User: The target is a DUF4268 domain-containing protein from Bacteroidota, possibly just one domain of it: MNFRSYLKEFENAAGRLDRNLLAQKEMETETGVWLESVVLRMHKKHWANKPLTQPQGDAAIFFSVWLNDKGVQGNKLFYNLHALKLRQLKAYTLTSREFAAAFREQFKSETDHWPNVSTNFGPLTLMEGWMLFDPADIAESVYKLANQFLEIDSLIDGLLKKYKKTSSIL

The starting design is an 80-residue minibinder: NVSVSELRYYLTILENTNADYLEESLEDFKRRFGDKVRELDIKVKRRGNYLYVYIRIITKDGKEVRSKFRVDLSDLLDLN

How does it sit?

Advisor: Mainly on two helices. In the first, Tyr9 lies against target Trp34 and Leu35, and Ile13 against target His82, Leu84 and Leu124. The second runs along the target's Phe121–Leu124 loop and forms salt bridges to target Arg87, Arg97 and Glu128. All structures and binding changes here come from a model's predictions, not from measurement.

User: Does Asn1Ser make this binder stickier to the target?

Advisor: No, it is predicted to be about equally sticky. Either residue hydrogen-bonds to target Lys70 through its backbone, so the side chain probably matters little. The starting design remains the current lead.

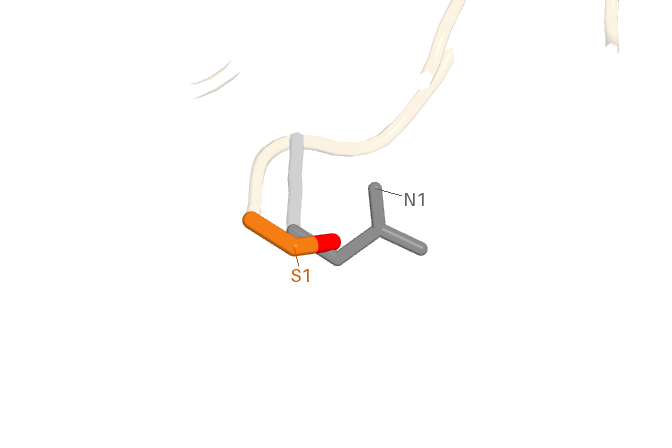
Asn1Ser, with the old side chain gray and the new one orange; target residues, blue in close-ups, are too distant to appear here. Throughout, dashed lines are the polar contacts of just the one model drawn; the discussion ignores those that don't recur across predictions.

User: What does Thr12Ile do to binding?

Advisor: It enhances predicted binding and becomes the current lead. Threonine only grazes target Trp34, whereas isoleucine rests against target Pro55. A larger, nonpolar side chain plausibly suits that ring.

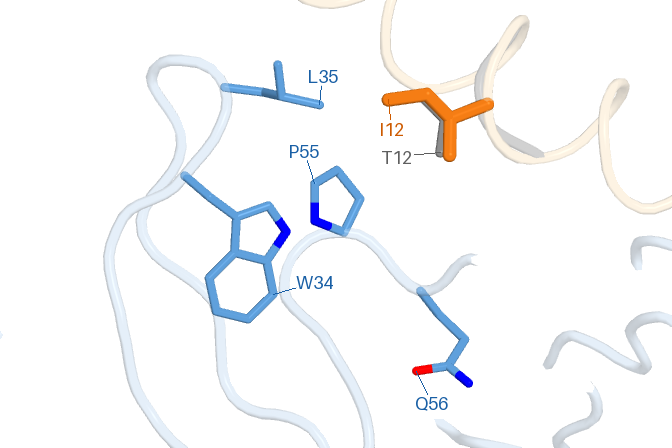
Thr12Ile with target Trp34, Leu35, Pro55 and Gln56.

User: Might a variant with Tyr10Arg, Ile13Met and Asn16Asp bind more poorly?

Advisor: Yes, far poorer binding is expected. In the current lead, Tyr10 hydrogen-bonds to target Glu128, Ile13 sits against target Leu84 and its neighbours, and Asn16 bonds to target Gln56's backbone. The variant has no reliable placement, and no single substitution can be blamed.

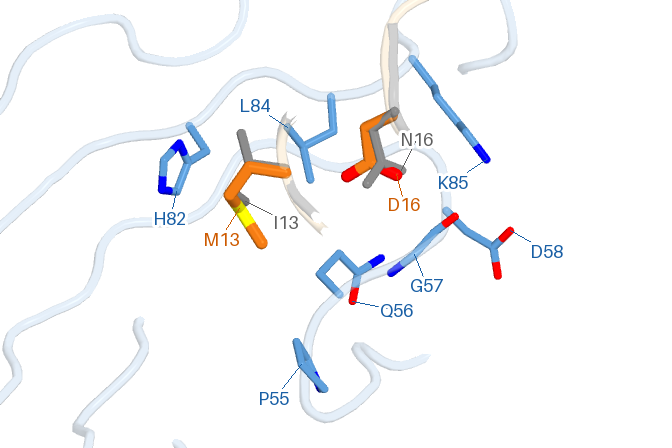
Asn16Asp and Ile13Met overlaid on the earlier pose, near target Gln56, His82, Leu84 and Lys85.

User: If the binder carried Asp28Ile, would binding get stronger?

Advisor: No, predicted binding stays about the same, so the current lead stands. Isoleucine keeps contact with target Phe121 but loses the hydrogen bond to target Gly122's backbone. Binder Arg31 gains one to target Asn120's backbone, perhaps compensating.

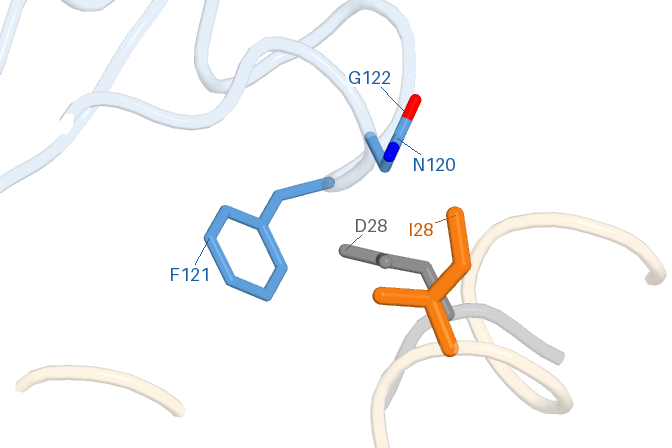
Asp28Ile with target Asn120, Phe121 and Gly122.

User: Is Leu14Tyr stronger or weaker than the current lead?

Advisor: Weaker, by prediction. Both side chains merely brush target Leu124, but binder Ile13 loses its packing there. Position 14 may help position its neighbour.

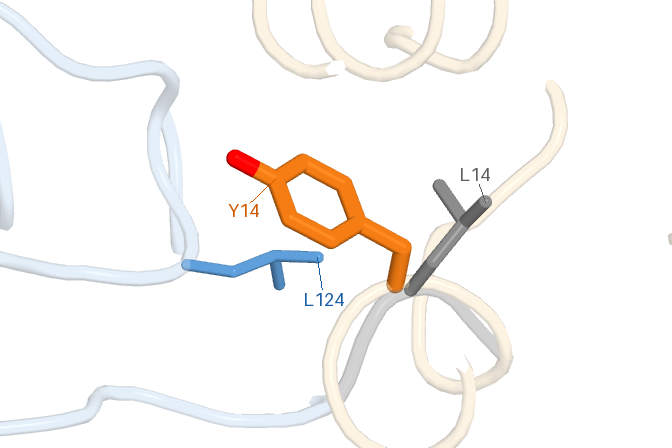
Leu14Tyr beside target Leu124.

User: Does Tyr21Trp make the binder stickier?

Advisor: No, the model makes it far less sticky. Tryptophan still meets target Ser96, Pro123 and Leu124, but loses tyrosine's hydrogen bond to Ser96 and contact with target Arg97. Binder Asp75 also leaves target Arg87. The larger ring may fit this partly polar site badly.

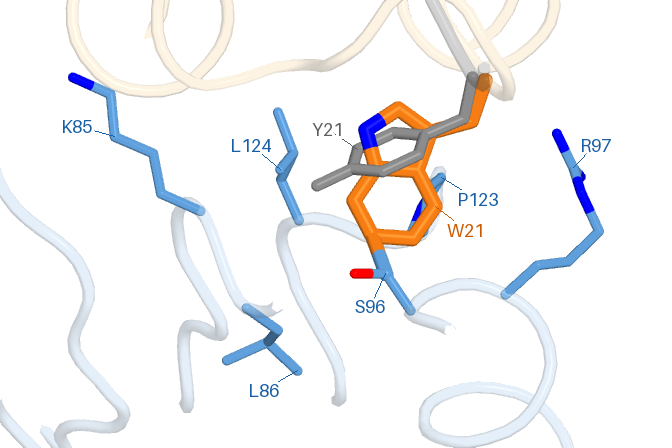
Tyr21Trp with target Ser96, Arg97, Pro123 and Leu124.

User: What is the consequence of Asn18Asp?

Advisor: Enhanced binding is predicted, and it joins Ile12 in the current lead. Asparagine only skims target Lys85, Arg87 and Gln88, while aspartate forms a salt bridge with Arg87. The shape hardly changes, so negative charge beside a positive patch is the likely benefit.

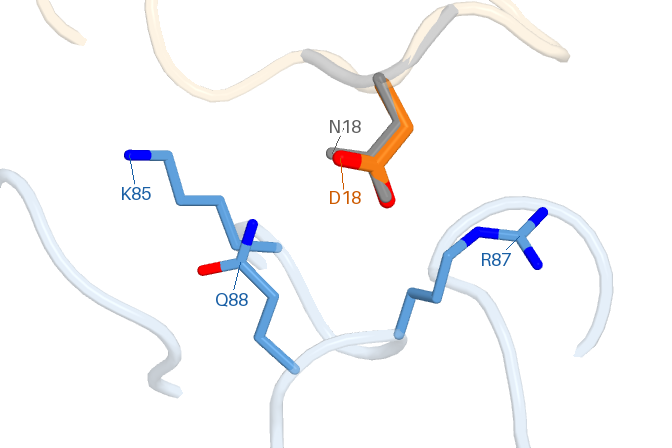
Asn18Asp with target Lys85, Arg87 and Gln88.

User: Might Asn1Gly bind more poorly?

Advisor: No, binding is expected to be similar, and the current lead is unchanged. Asn1 now scarcely reaches target Lys70, and glycine makes no lasting contact, so little seems to be lost.

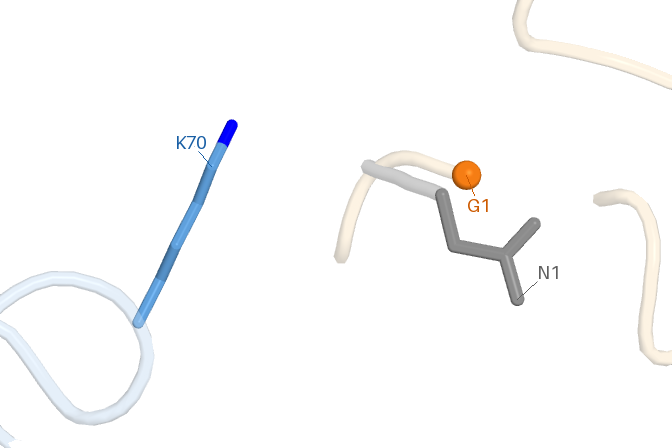
Asn1Gly near target Lys70.

User: Would Ser25Leu strengthen binding?

Advisor: No, predicted binding weakens sharply instead. Serine lightly touches target Pro123 and Leu124, and with leucine the model cannot place the binder confidently. There may be room only for a small residue against this loop.

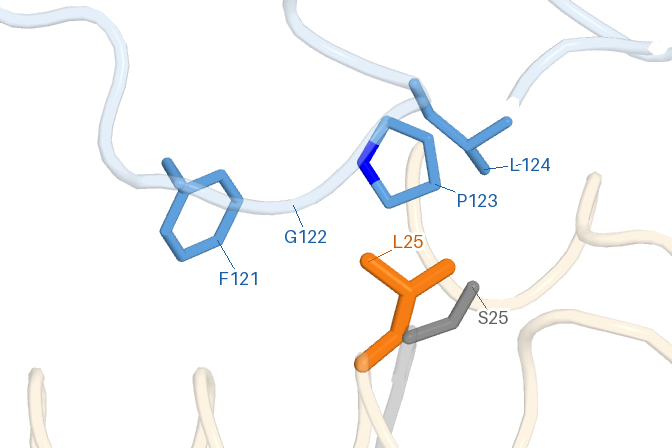
Ser25Leu beside the target loop from Phe121 to Leu124.

User: Is Leu14Met stronger or weaker than the current lead?

Advisor: Much weaker in the prediction. Methionine grazes target Leu124 as leucine does, but binder Ile12 comes away from target Pro55. That suggests an indirect effect on the first helix, though the contacts hardly explain its size.

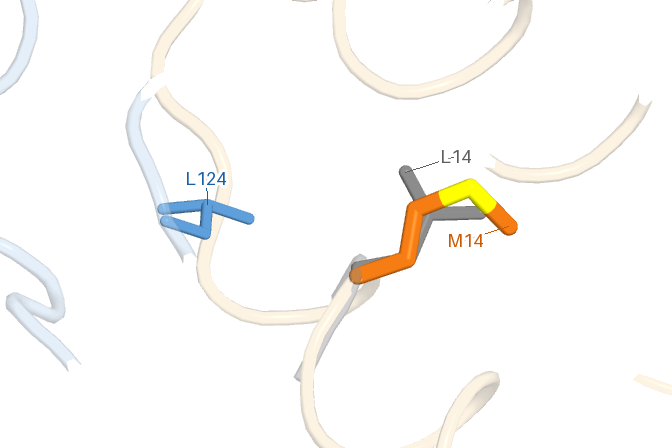
Leu14Met beside target Leu124.

User: Do Val2Gln, Asn16Trp and Asp28Ile together make it stickier?

Advisor: No, it is modelled as far less sticky. Gln2 just reaches target Lys70. Trp16 stays on target Leu84 and Lys85 but loses the bond to target Gln56's backbone, and binder Ile12 leaves target Pro55. Ile28 repeats its earlier exchange of hydrogen bonds. Since Asp28Ile alone is neutral, Trp16 is a suspect, but it is not isolated.

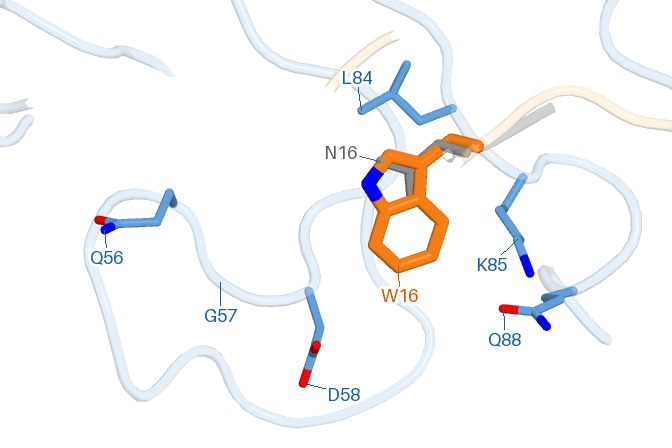
Asn16Trp with target Gln56, Leu84 and Lys85.

User: How does Thr17Ala affect binding?

Advisor: It reduces predicted binding. Both residues have only glancing contact with target Leu124, so the contacts do not explain the drop.

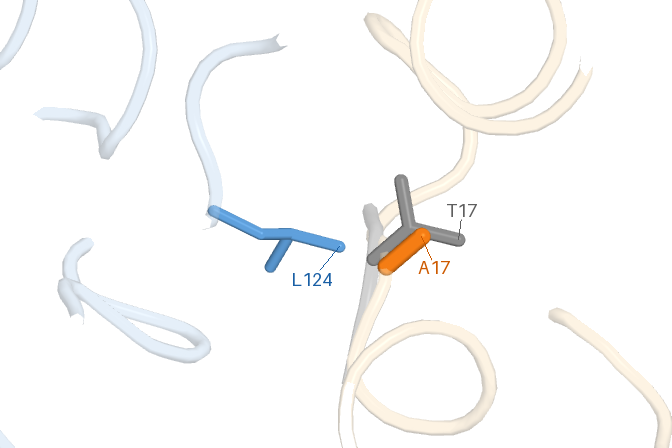
Thr17Ala beside target Leu124.

User: Might Tyr9Asp bind more poorly?

Advisor: Yes, much poorer binding is expected. Tyrosine lies against target Leu35 and His82 and hydrogen-bonds to the latter, while the aspartate variant finds no dependable pose. A short, charged side chain probably cannot replace that ring.

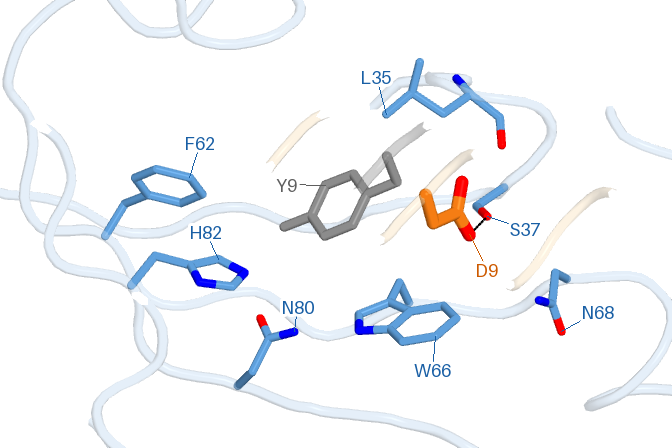
Tyr9Asp with target Leu35, Trp66, Asn80 and His82.

User: With Arg32Leu, would binding get stronger?

Advisor: No, it is predicted to weaken greatly. Leucine keeps contact with target Phe121 but gives up the salt bridge to target Glu128. Binder Glu6, Tyr9 and Arg31 gain contacts without making up the loss, which suggests the charge pair matters.

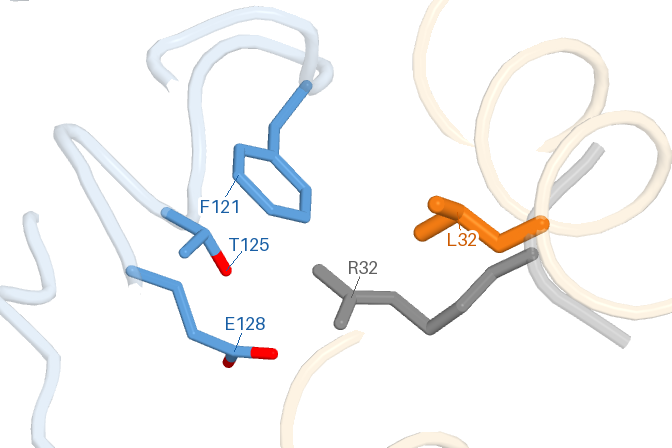
Arg32Leu with target Phe121, Thr125 and Glu128.

User: Is Ser3Tyr stronger or weaker than the current lead?

Advisor: Neither; it is computed to be about on par and is not kept. Serine makes no stable contact, whereas tyrosine leans on target Asp69 and Lys70. Binder Ser5 loses its hydrogen bond to target Glu36, possibly cancelling the gain.

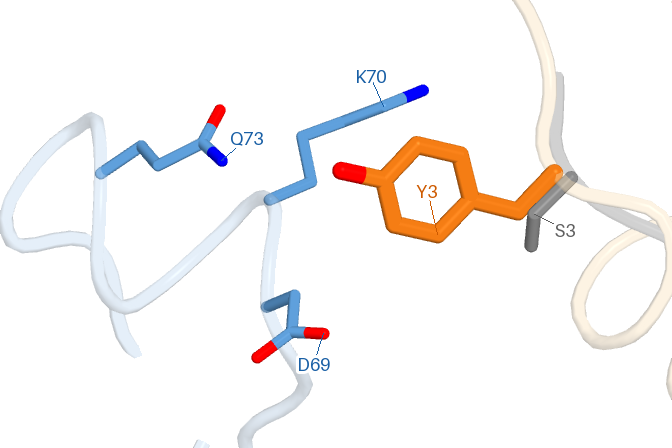
Ser3Tyr with target Asp69, Lys70 and Gln73.

User: Do Ser5Ile, Ile13Tyr and Glu24Trp make it stickier?

Advisor: No, it is predicted to be far less sticky, and its placement is uncertain. The substitutions remove Ser5's hydrogen-bonding group near target Glu36, enlarge Ile13 beside target Leu84, and remove the charge that pairs Glu24 with target Arg97. Any of these could be responsible.

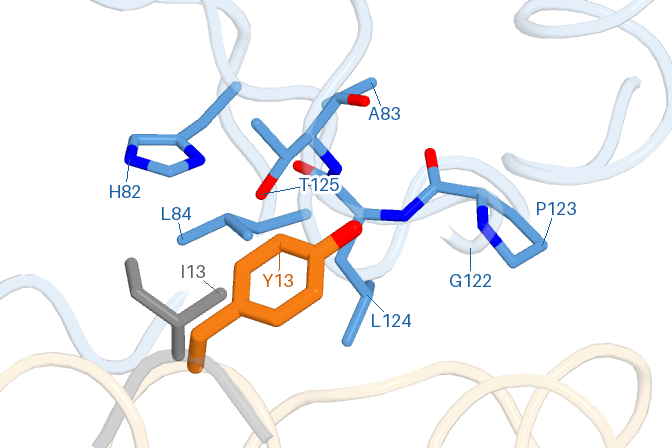
Ile13Tyr overlaid on the earlier pose, near target His82, Leu84 and Leu124.

User: What does Leu14Val do to binding?

Advisor: It reduces predicted binding. Valine has the same marginal contact with target Leu124, which explains little. Tyrosine, methionine and valine all fall short, so leucine's particular shape may support the binder's own packing.

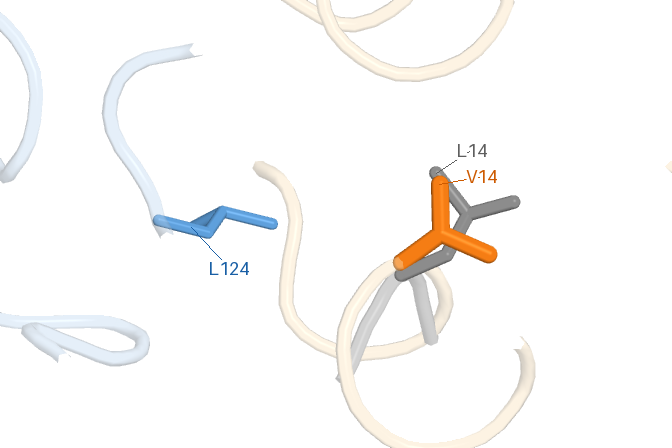
Leu14Val beside target Leu124.

User: Might Tyr21Asp, Leu26Ile and Asp75Pro together bind more poorly?

Advisor: No, this variant is expected to bind better and becomes the current lead. Asp21 keeps contact with target Ser96 and Pro123, leaves target Leu124, and hydrogen-bonds to target Arg97's backbone instead of Ser96. Position 26 stays off the target, and Pro75 rests on target Arg87 as aspartate did. Binder Tyr9 gains contacts with target Trp34 and Asn80, and binder Asp18 with target Lys85. An acid may suit this arginine-rich area, but no substitution can take sole credit.

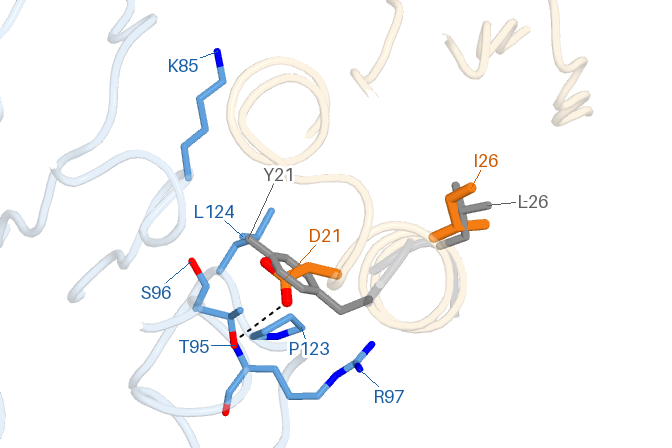
Tyr21Asp and Leu26Ile, with target Ser96, Arg97, Pro123 and Leu124.

User: Which design is best overall?

Advisor: That one, carrying Thr12Ile, Asn18Asp, Tyr21Asp, Leu26Ile and Asp75Pro. It has a confidently modelled interface and is predicted to bind far better than the start: NVSVSELRYYLIILENTDADDLEESIEDFKRRFGDKVRELDIKVKRRGNYLYVYIRIITKDGKEVRSKFRVDLSPLLDLN

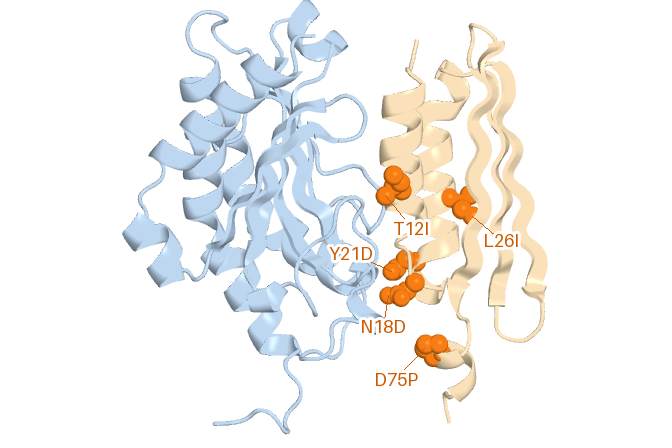
The final complex, with the target pale blue, the binder pale orange and substituted side chains as orange spheres.

User: So what does this target want from a binder?

Advisor: The predictions favor a first helix with large aromatic or nonpolar side chains: Tyr9 against target Trp34, Leu35 and His82, Ile12 against target Trp34 and Pro55, and Ile13 against target His82, Leu84 and Leu124. They also favor complementary charges, with binder Asp18, Asp20, Asp21 and Glu24 near target Arg87 and Arg97, and binder Arg32 opposite target Glu128. The evidence for charge is clearest at positions 18 and 32. Binder Tyr10 and Asn16 add hydrogen bonds, though neither is tested alone.

Binder positions 1, 3 and 28 tolerate the substitutions tried singly, while Leu14 and Thr17 are best kept despite their slight contact. The predictions argue against aspartate at 9, tryptophan at 21, bulk at 25 and losing the positive charge at 32.